# Fitting a nanobody to a PadR family regulator

How can a binder cover an oily patch while accommodating the charges around it? That is the problem posed by this site on a PadR family transcriptional regulator from unclassified Candidatus Bathyarchaeota, where aromatic and aliphatic side chains lie among acids, arginines and a glycine-rich loop. All structures and outcomes here are computed, with effects judged by comparing modelled interfaces, and none is measured.

The target, possibly one domain of the protein: MLSDDCDIGDDLRRRLYRAFLDVFLLRLIDEEPRWGYRLMEILRDRYGLRVGPPVLYPLLSSLERRGMVEGFDVHVGGRRRKVYQLTSRGRAYMRRFREVVREALDL

The starting nanobody: DVQLVESGGGLVQPGGSLRLSCAASESTFSRHIVAWYRQGPGEQRELVAVILNESDTDYADSVKGRFTISRDNAKNMVYLLMSNLRPEDTAVYYCNRFKRTPWGQGTQVTVSS

Predicted complex (target, then binder):
């Protein structure tokens, strides 16, 4: 991939993910249940986004308060972790987001 | 909305093995934390094993090293392989999404000489 086309696509992707980070966290949790540190790893490795605990954890807490995810204390990988699972409300919110984007882009 | 069907229980001698199966009607079973529970005579239902994905599992101390939880997402199946069974493992075993209702009928495991 030449630098100009790659740079433009990466810039647009990063801007999209930062603007709708909460929705993209829901998408990652919808793939399978995940904990915060794992989410930070995926954001870095898959999307090139460096999102640290001061941004991530308040956002996860907000999603939980809004009923979009549920957190469970589970011992996994030799450690006690708060693992998030998507709720029916979270899945409905993601479906609505996709509809809104499709409408906005006339797709 | 999700129906879970437990199977594979039976009568087994101490030291024996059984594999329990949990079949789900929902095609996206991989999106859920799934757990096995058991309820012995006169006891409360207790958590036995939890699976997040194929590599991320946890177990009650009483079954660690003897029981293995696994899943086959292509078949929407979760399994509990029970080895070196003891009389105290006698219980009705249930599978469910972690901390969810309703419960299925369960499958009886009886370990006796």
């Amino acid at each position: 991939m030449l630098s100009d086309d790659c740079d433009i696509g990466d810039d647009l992707r990063r801007r999209l993910y930062r603007a709708f980070l909460d929705v993209f966290l829901l998408r990652l949790i919808d793939e399978e249940p995940r904990w915060g540190y794992r989410l930070m790893e995926i954001l870095r490795d898959r999307y090139g986004l460096r999102v640290g605990p001061p941004v991530l954890y308040p956002l996860l807490s907000s999603l939980e308060r809004r009923g979009m995810v549920e957190g469970f204390d589970v011992h996994v990988g030799g450690r006690r972790r708060k693992v998030y699972q998507l709720t029916s409300r979270g899945r409905a919110y993601m479906r609505r987001f996709r509809e809104v984007v499709r409408e906005a882009l006339d797709l | 909305d999700v129906q879970l069907v437990e199977s594979g229980g039976g009568l087994v001698q101490p030291g024996g093995s059984l594999r329990l199966s949990c079949a789900a009607s929902e095609s996206t079973f991989s999106r859920h934390i799934v757990a096995w529970y058991r309820q012995g005579p006169g006891e409360q239902r207790e958590l036995v094993a939890v699976i997040l994905n194929e590599s991320d599992t946890d177990y009650a101390d009483s079954v660690k090293g003897r029981f293995t939880i696994s899943r086959d997402n292509a078949k929407n199946m979760v399994y509990l392989l029970m080895s070196n069974l003891r009389p105290e493992d006698t219980a009705v075993y249930y599978c469910n999404r972690f901390k969810r209702t309703p419960w299925g009928q369960g499958t009886q495991v009886t370990v006796s000489s």

Numbering is sequential along each chain and follows no antibody scheme. Each variant is compared with the parent sequence, meaning the best design so far.

## The loops around the target's P33 and F72

Does N53→D + F98→L undermine what the parent sequence does well? Yes, predicted binding falls. In the parent, the binder's N53 hydrogen-bonds to the target's E32, and F98 rests on the target's F72 and V74. The variant has no reliable pose. An aspartate could be repelled by E32, but this pair cannot separate the two changes.

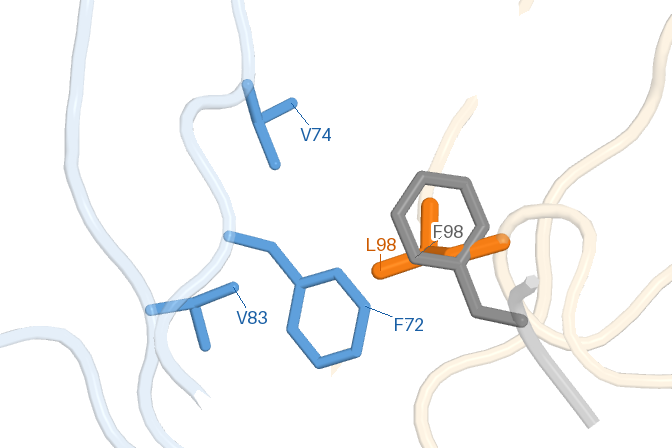
F98→L near the target's F72, V74 and V83, with the old side chain gray, the new one orange and target residues blue. Dashes in these pictures mark polar contacts in a single prediction; the discussion ignores those that don't recur across predictions.

Is K99→R bad news for binding? Yes, the prediction is worse. The binder's lysine lies against the target's F72, and with arginine the complex cannot be modelled with confidence. The charge is unchanged, so the broader guanidinium group may be the difficulty.

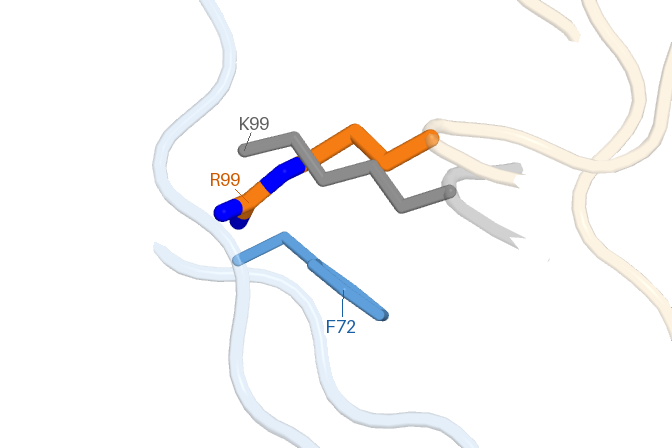
K99→R with the target's F72.

What is the expected outcome of F98→L alone? Binding is likely comparable, and the parent stays. Leucine still covers the target's F72 and V74, so the ring seems dispensable. The pose shifts, gaining nonpolar contacts but losing others, including the salt bridge from the binder's R31 to the target's D30. This points to N53→D, alone or in combination, as the cause of the earlier loss.

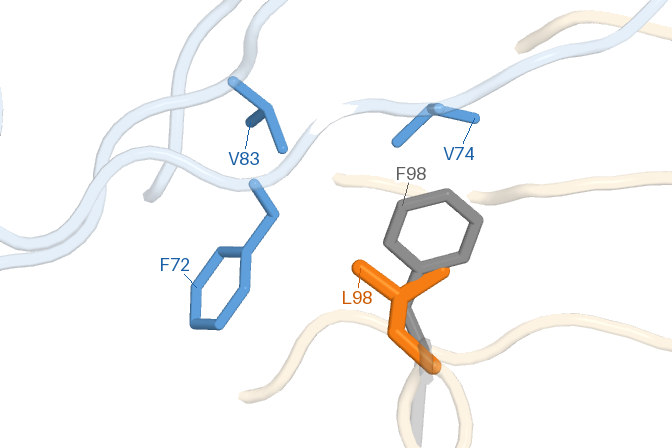
F98→L with the target's F72, V74 and V83, the old binder laid onto the new pose.

Would I33→H make the binder better? Probably not; it looks worse. The binder's isoleucine nestles against the target's P33, F72 and V83, with a backbone hydrogen bond to Q85. Histidine yields no dependable pose, perhaps because a flat, polar ring fits this oily pocket poorly.

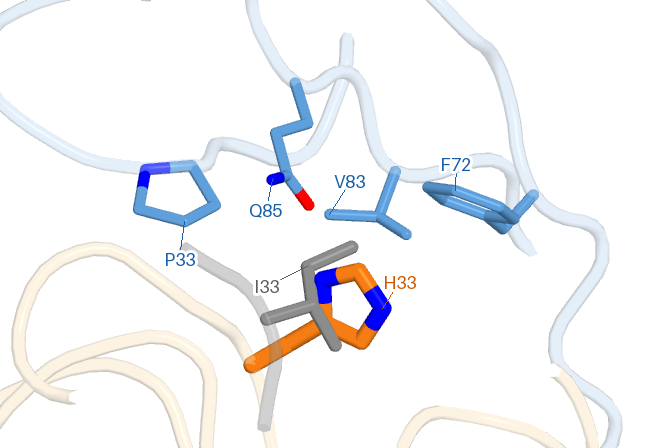
I33→H amid the target's P33, F72, V83 and Q85.

## CDR2 and the target's glycine-rich loop

Does L52→P raise predicted binding? It does, by a large margin, and the variant becomes the parent sequence. Leucine touches the target's W35, V76 and V83, while proline keeps only V83. As the pose shifts, the binder's L47 and V50 reach the target's V76, and N53 hydrogen-bonds to the backbone of the target's P33. The binder's D58 leaves the target's H75, and K99 leaves F72. A compact, rigid residue may let the neighbouring side chains seat better.

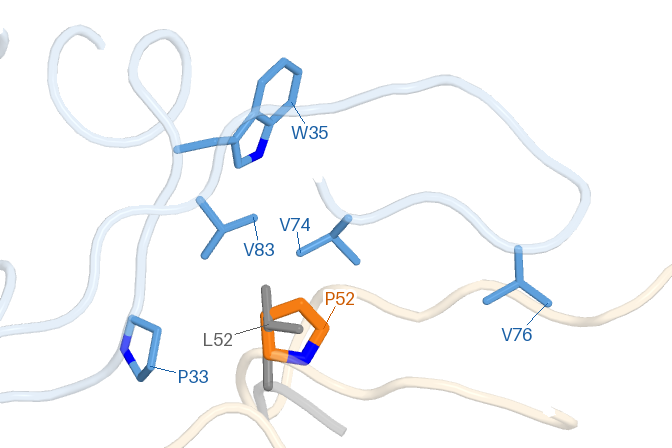
L52→P with the target's P33, W35, V74, V76 and V83.

Does Y59→E undermine that gain? No, it is predicted to build on it, and the change is carried forward. Tyrosine's backbone hydrogen-bonds to that of the target's G77, whereas glutamate only grazes V76 and G77. The binder's V50 also leaves the target's V76, but its E54 is no longer close to the target's like-charged E32. That relief may help, though the contacts give no clear explanation.

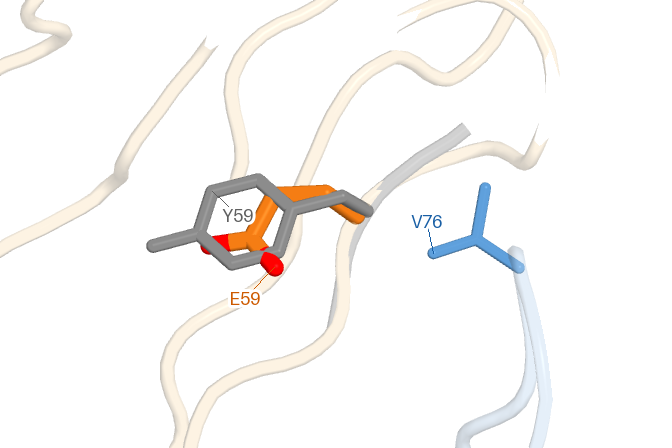
Y59→E near the target's V76.

Is E59→Y + K99→R bad news? Yes, predicted binding drops sharply. Tyrosine restores the bond to the target's G77, and arginine bonds to the backbone of the target's D73, which lysine only brushes. Extra hydrogen bonds evidently do not guarantee a better design. Both residues have already fared worse than their alternatives, so both may contribute.

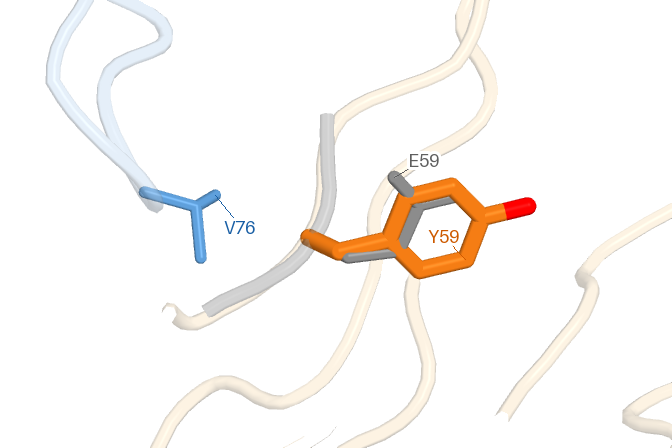
E59→Y near the target's V76.

What is the expected outcome of P52→R? Binding is likely much impaired. Proline sits against the target's V83, and arginine leaves no credible pose. A long, charged side chain probably suits this nonpolar spot poorly, especially with the target's R81 nearby.

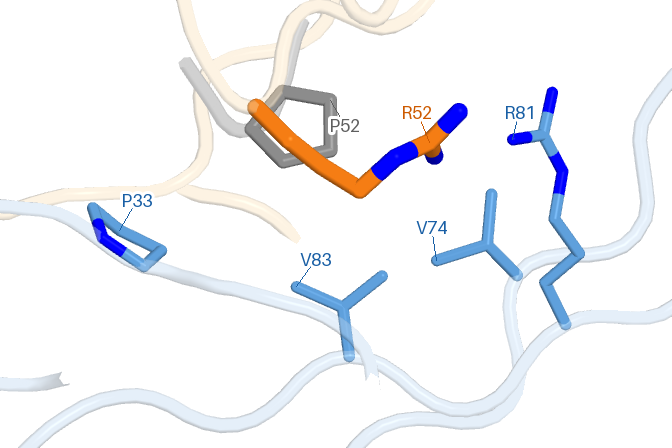
P52→R with the target's P33, V74, R81 and V83.

Would N53→K + D58→Y make the binder better? Probably not; it looks far worse. In the parent, the binder's N53 lies against the target's E32 and bonds to the backbone of P33, while D58 bonds to the backbone of the target's V76, G77 and G78. The variant cannot be placed confidently. Short polar side chains suit such backbone contacts, and either bulky replacement could disrupt them.

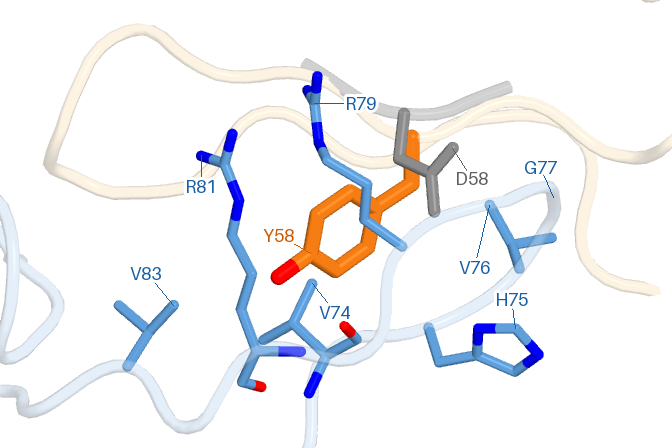
D58→Y with the target's V74 to G77, R79, R81 and V83, the variant laid onto the earlier design's pose.

## The hydrophobic patch and its charged rim

Does I33→V + D56→T raise predicted binding? It doesn't; it lowers it greatly. Valine keeps the target's P33 and F72 but no longer reaches V83. Threonine trades aspartate's salt bridge with the target's R81 for contact with V76. The binder's F98 also slips off the target's V74, and R100 off F72. Either the looser packing or the missing charge could be responsible.

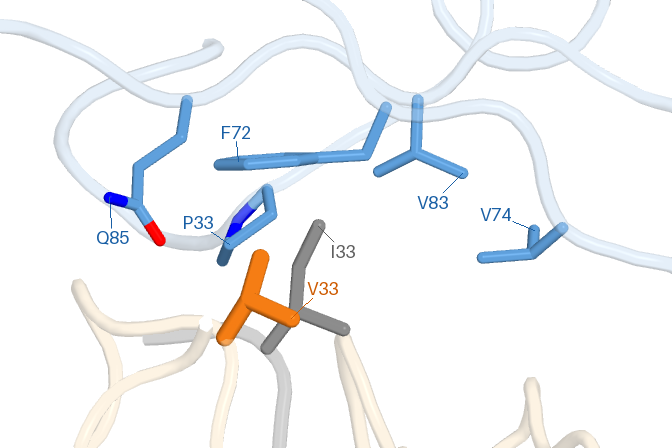
I33→V with the target's P33, F72, V74, V83 and Q85.

Does S30→I + D56→E undermine the parent sequence? Yes, the modelled binding is weaker. Like serine, isoleucine only skims the target's E31, E32 and P33. Glutamate gives up the target's R81 to pair with R38 and hydrogen-bond to W35, while the binder's R100 leaves the target's F72. The acid's reach may matter as much as its charge, although its effect is not isolated.

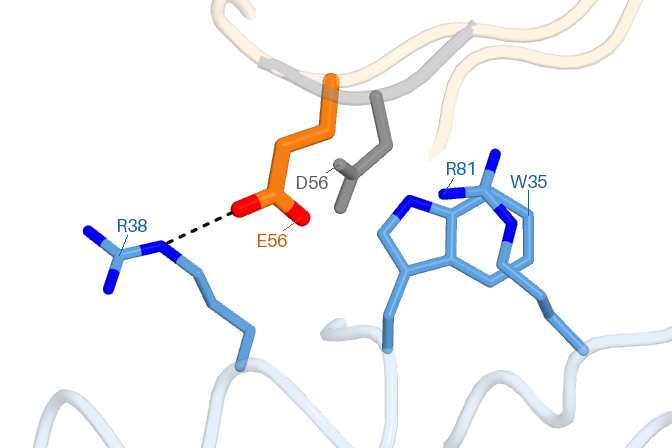
D56→E with the target's W35, R38 and R81.

Is R100→M bad news for binding? Yes, according to the prediction. Arginine forms a salt bridge with the target's E70 and leans on F72, whereas methionine makes no lasting contact. The binder's D56 gains contact with the target's W35, but that apparently cannot replace the lost charge pair and packing.

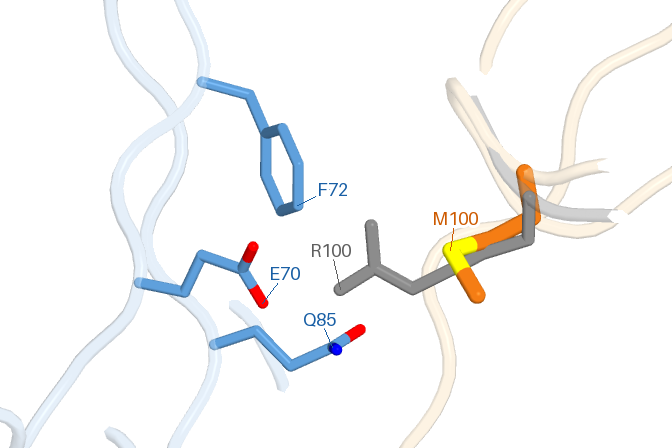
R100→M with the target's E70, F72 and Q85.

What is the expected outcome of E59→S? Binding is likely comparable, so glutamate stays. Serine regains the backbone bond to the target's G77 that tyrosine also makes. Neither this bond nor a negative charge therefore seems decisive, and the earlier gain may have come from removing the bulky ring.

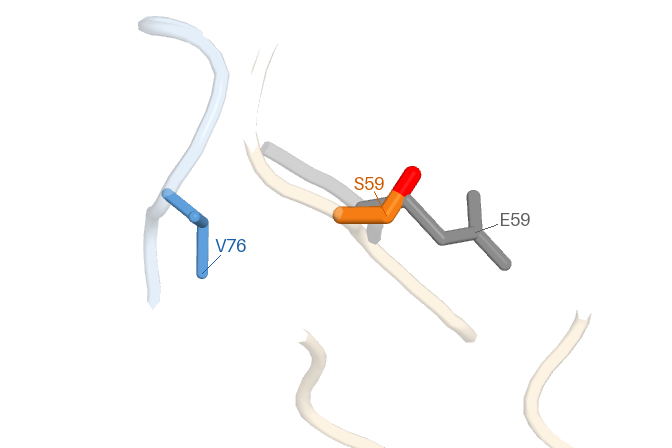
E59→S near the target's V76.

## CDR1 and the surface it faces

Would I33→A make the binder better? Probably not; it looks worse. Alanine keeps the backbone bond to the target's Q85 but gives up the packing against P33, F72 and V83. The binder's V50 and P52 gain contact with the target's W35, yet the salt bridges to the target's D30 and R81 disappear. An underfilled pocket seems to unsettle the rim too.

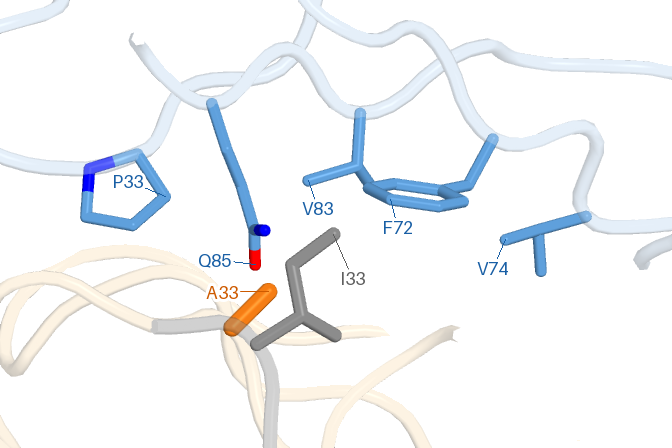
I33→A amid the target's P33, F72, V74, V83 and Q85.

Does I33→D raise predicted binding? It doesn't; it lowers it steeply, and no trustworthy pose emerges. Taking isoleucine's place against the target's P33, F72 and V83 would probably strip the carboxylate of water without offering a compensating charge.

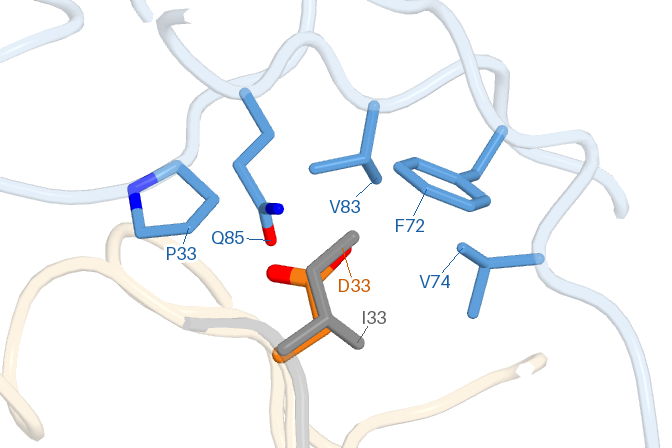
I33→D with the target's P33, F72, V74, V83 and Q85, the variant laid onto the earlier design's pose.

Does T28→D + S30→R undermine the parent sequence? No, it is predicted to improve on it, and both changes are kept. Where serine made only glancing contact, arginine hydrogen-bonds to the backbone of the target's D30 and E31. Aspartate grazes the target's R91, where threonine had no steady partner, and the binder's R31 now rests on R91 too. Both new charges plausibly complement their surroundings, but neither can be credited alone.

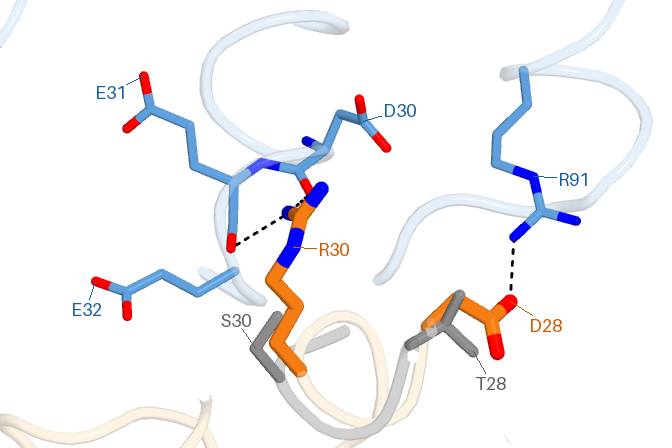
T28→D + S30→R with the target's D30, E31, E32 and R91.

Is I33→Y bad news for binding? Yes, the predicted loss is large. Tyrosine keeps the target's F72 and V83 and the bond to Q85, but loses isoleucine's contact with the target's P33. The binder's P52 picks that up, while D56 loses its salt bridge to the target's R81 and D58 its bond to V76. The large ring probably pushes CDR2 out of position.

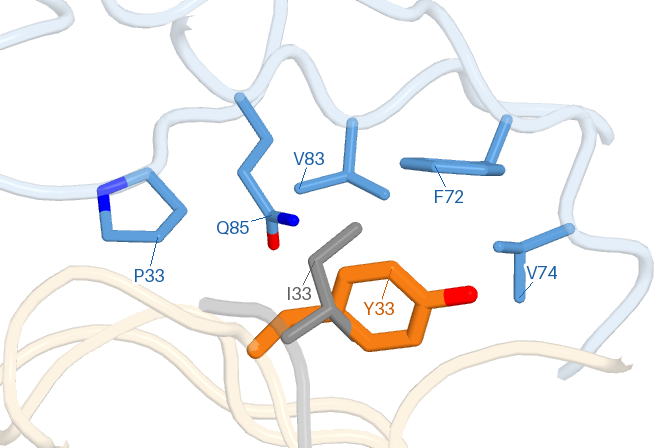
I33→Y amid the target's P33, F72, V74, V83 and Q85.

## The whole interface

The best design carries T28→D + S30→R + L52→P + Y59→E. Its interface is modelled with confidence, and its predicted binding is far better than that of the starting nanobody.

Its sequence: DVQLVESGGGLVQPGGSLRLSCAASESDFRRHIVAWYRQGPGEQRELVAVIPNESDTDEADSVKGRFTISRDNAKNMVYLLMSNLRPEDTAVYYCNRFKRTPWGQGTQVTVSS

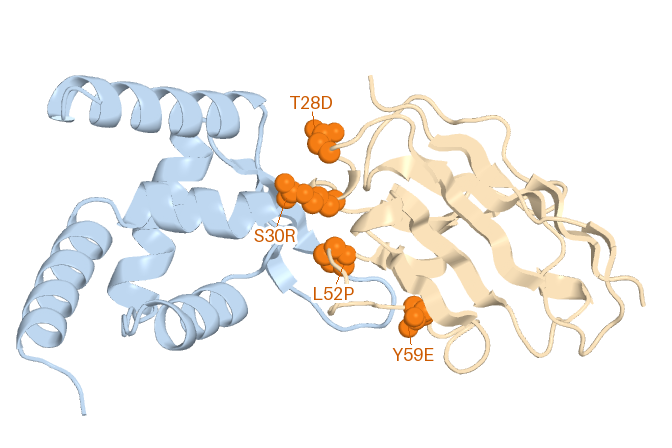
The final complex, with the target pale blue, the binder pale orange and side chains that differ from the start as orange spheres.

What does this target want from a binder? At the centre, the predictions favor a closely fitted nonpolar surface: isoleucine at binder position 33 against the target's P33, F72 and V83, proline at 52 against V83, and phenylalanine at 98 over F72 and V74, where leucine also serves in the starting design.

Around the rim, they favor keeping the binder's R31, D56 and R100 paired with the target's D30, R81 and E70, respectively. The binder's short, polar N53 and D58 hold the target's backbone, and D28 with R30 suits the edge near the target's E31 and R91. Lysine is preferred to arginine at binder position 99, and glutamate or serine to tyrosine at 59.

The predictions argue against shrinking the binder's I33 or making it aromatic or charged, against a long basic side chain at 52, and against trading the arginine at 100 for a nonpolar residue.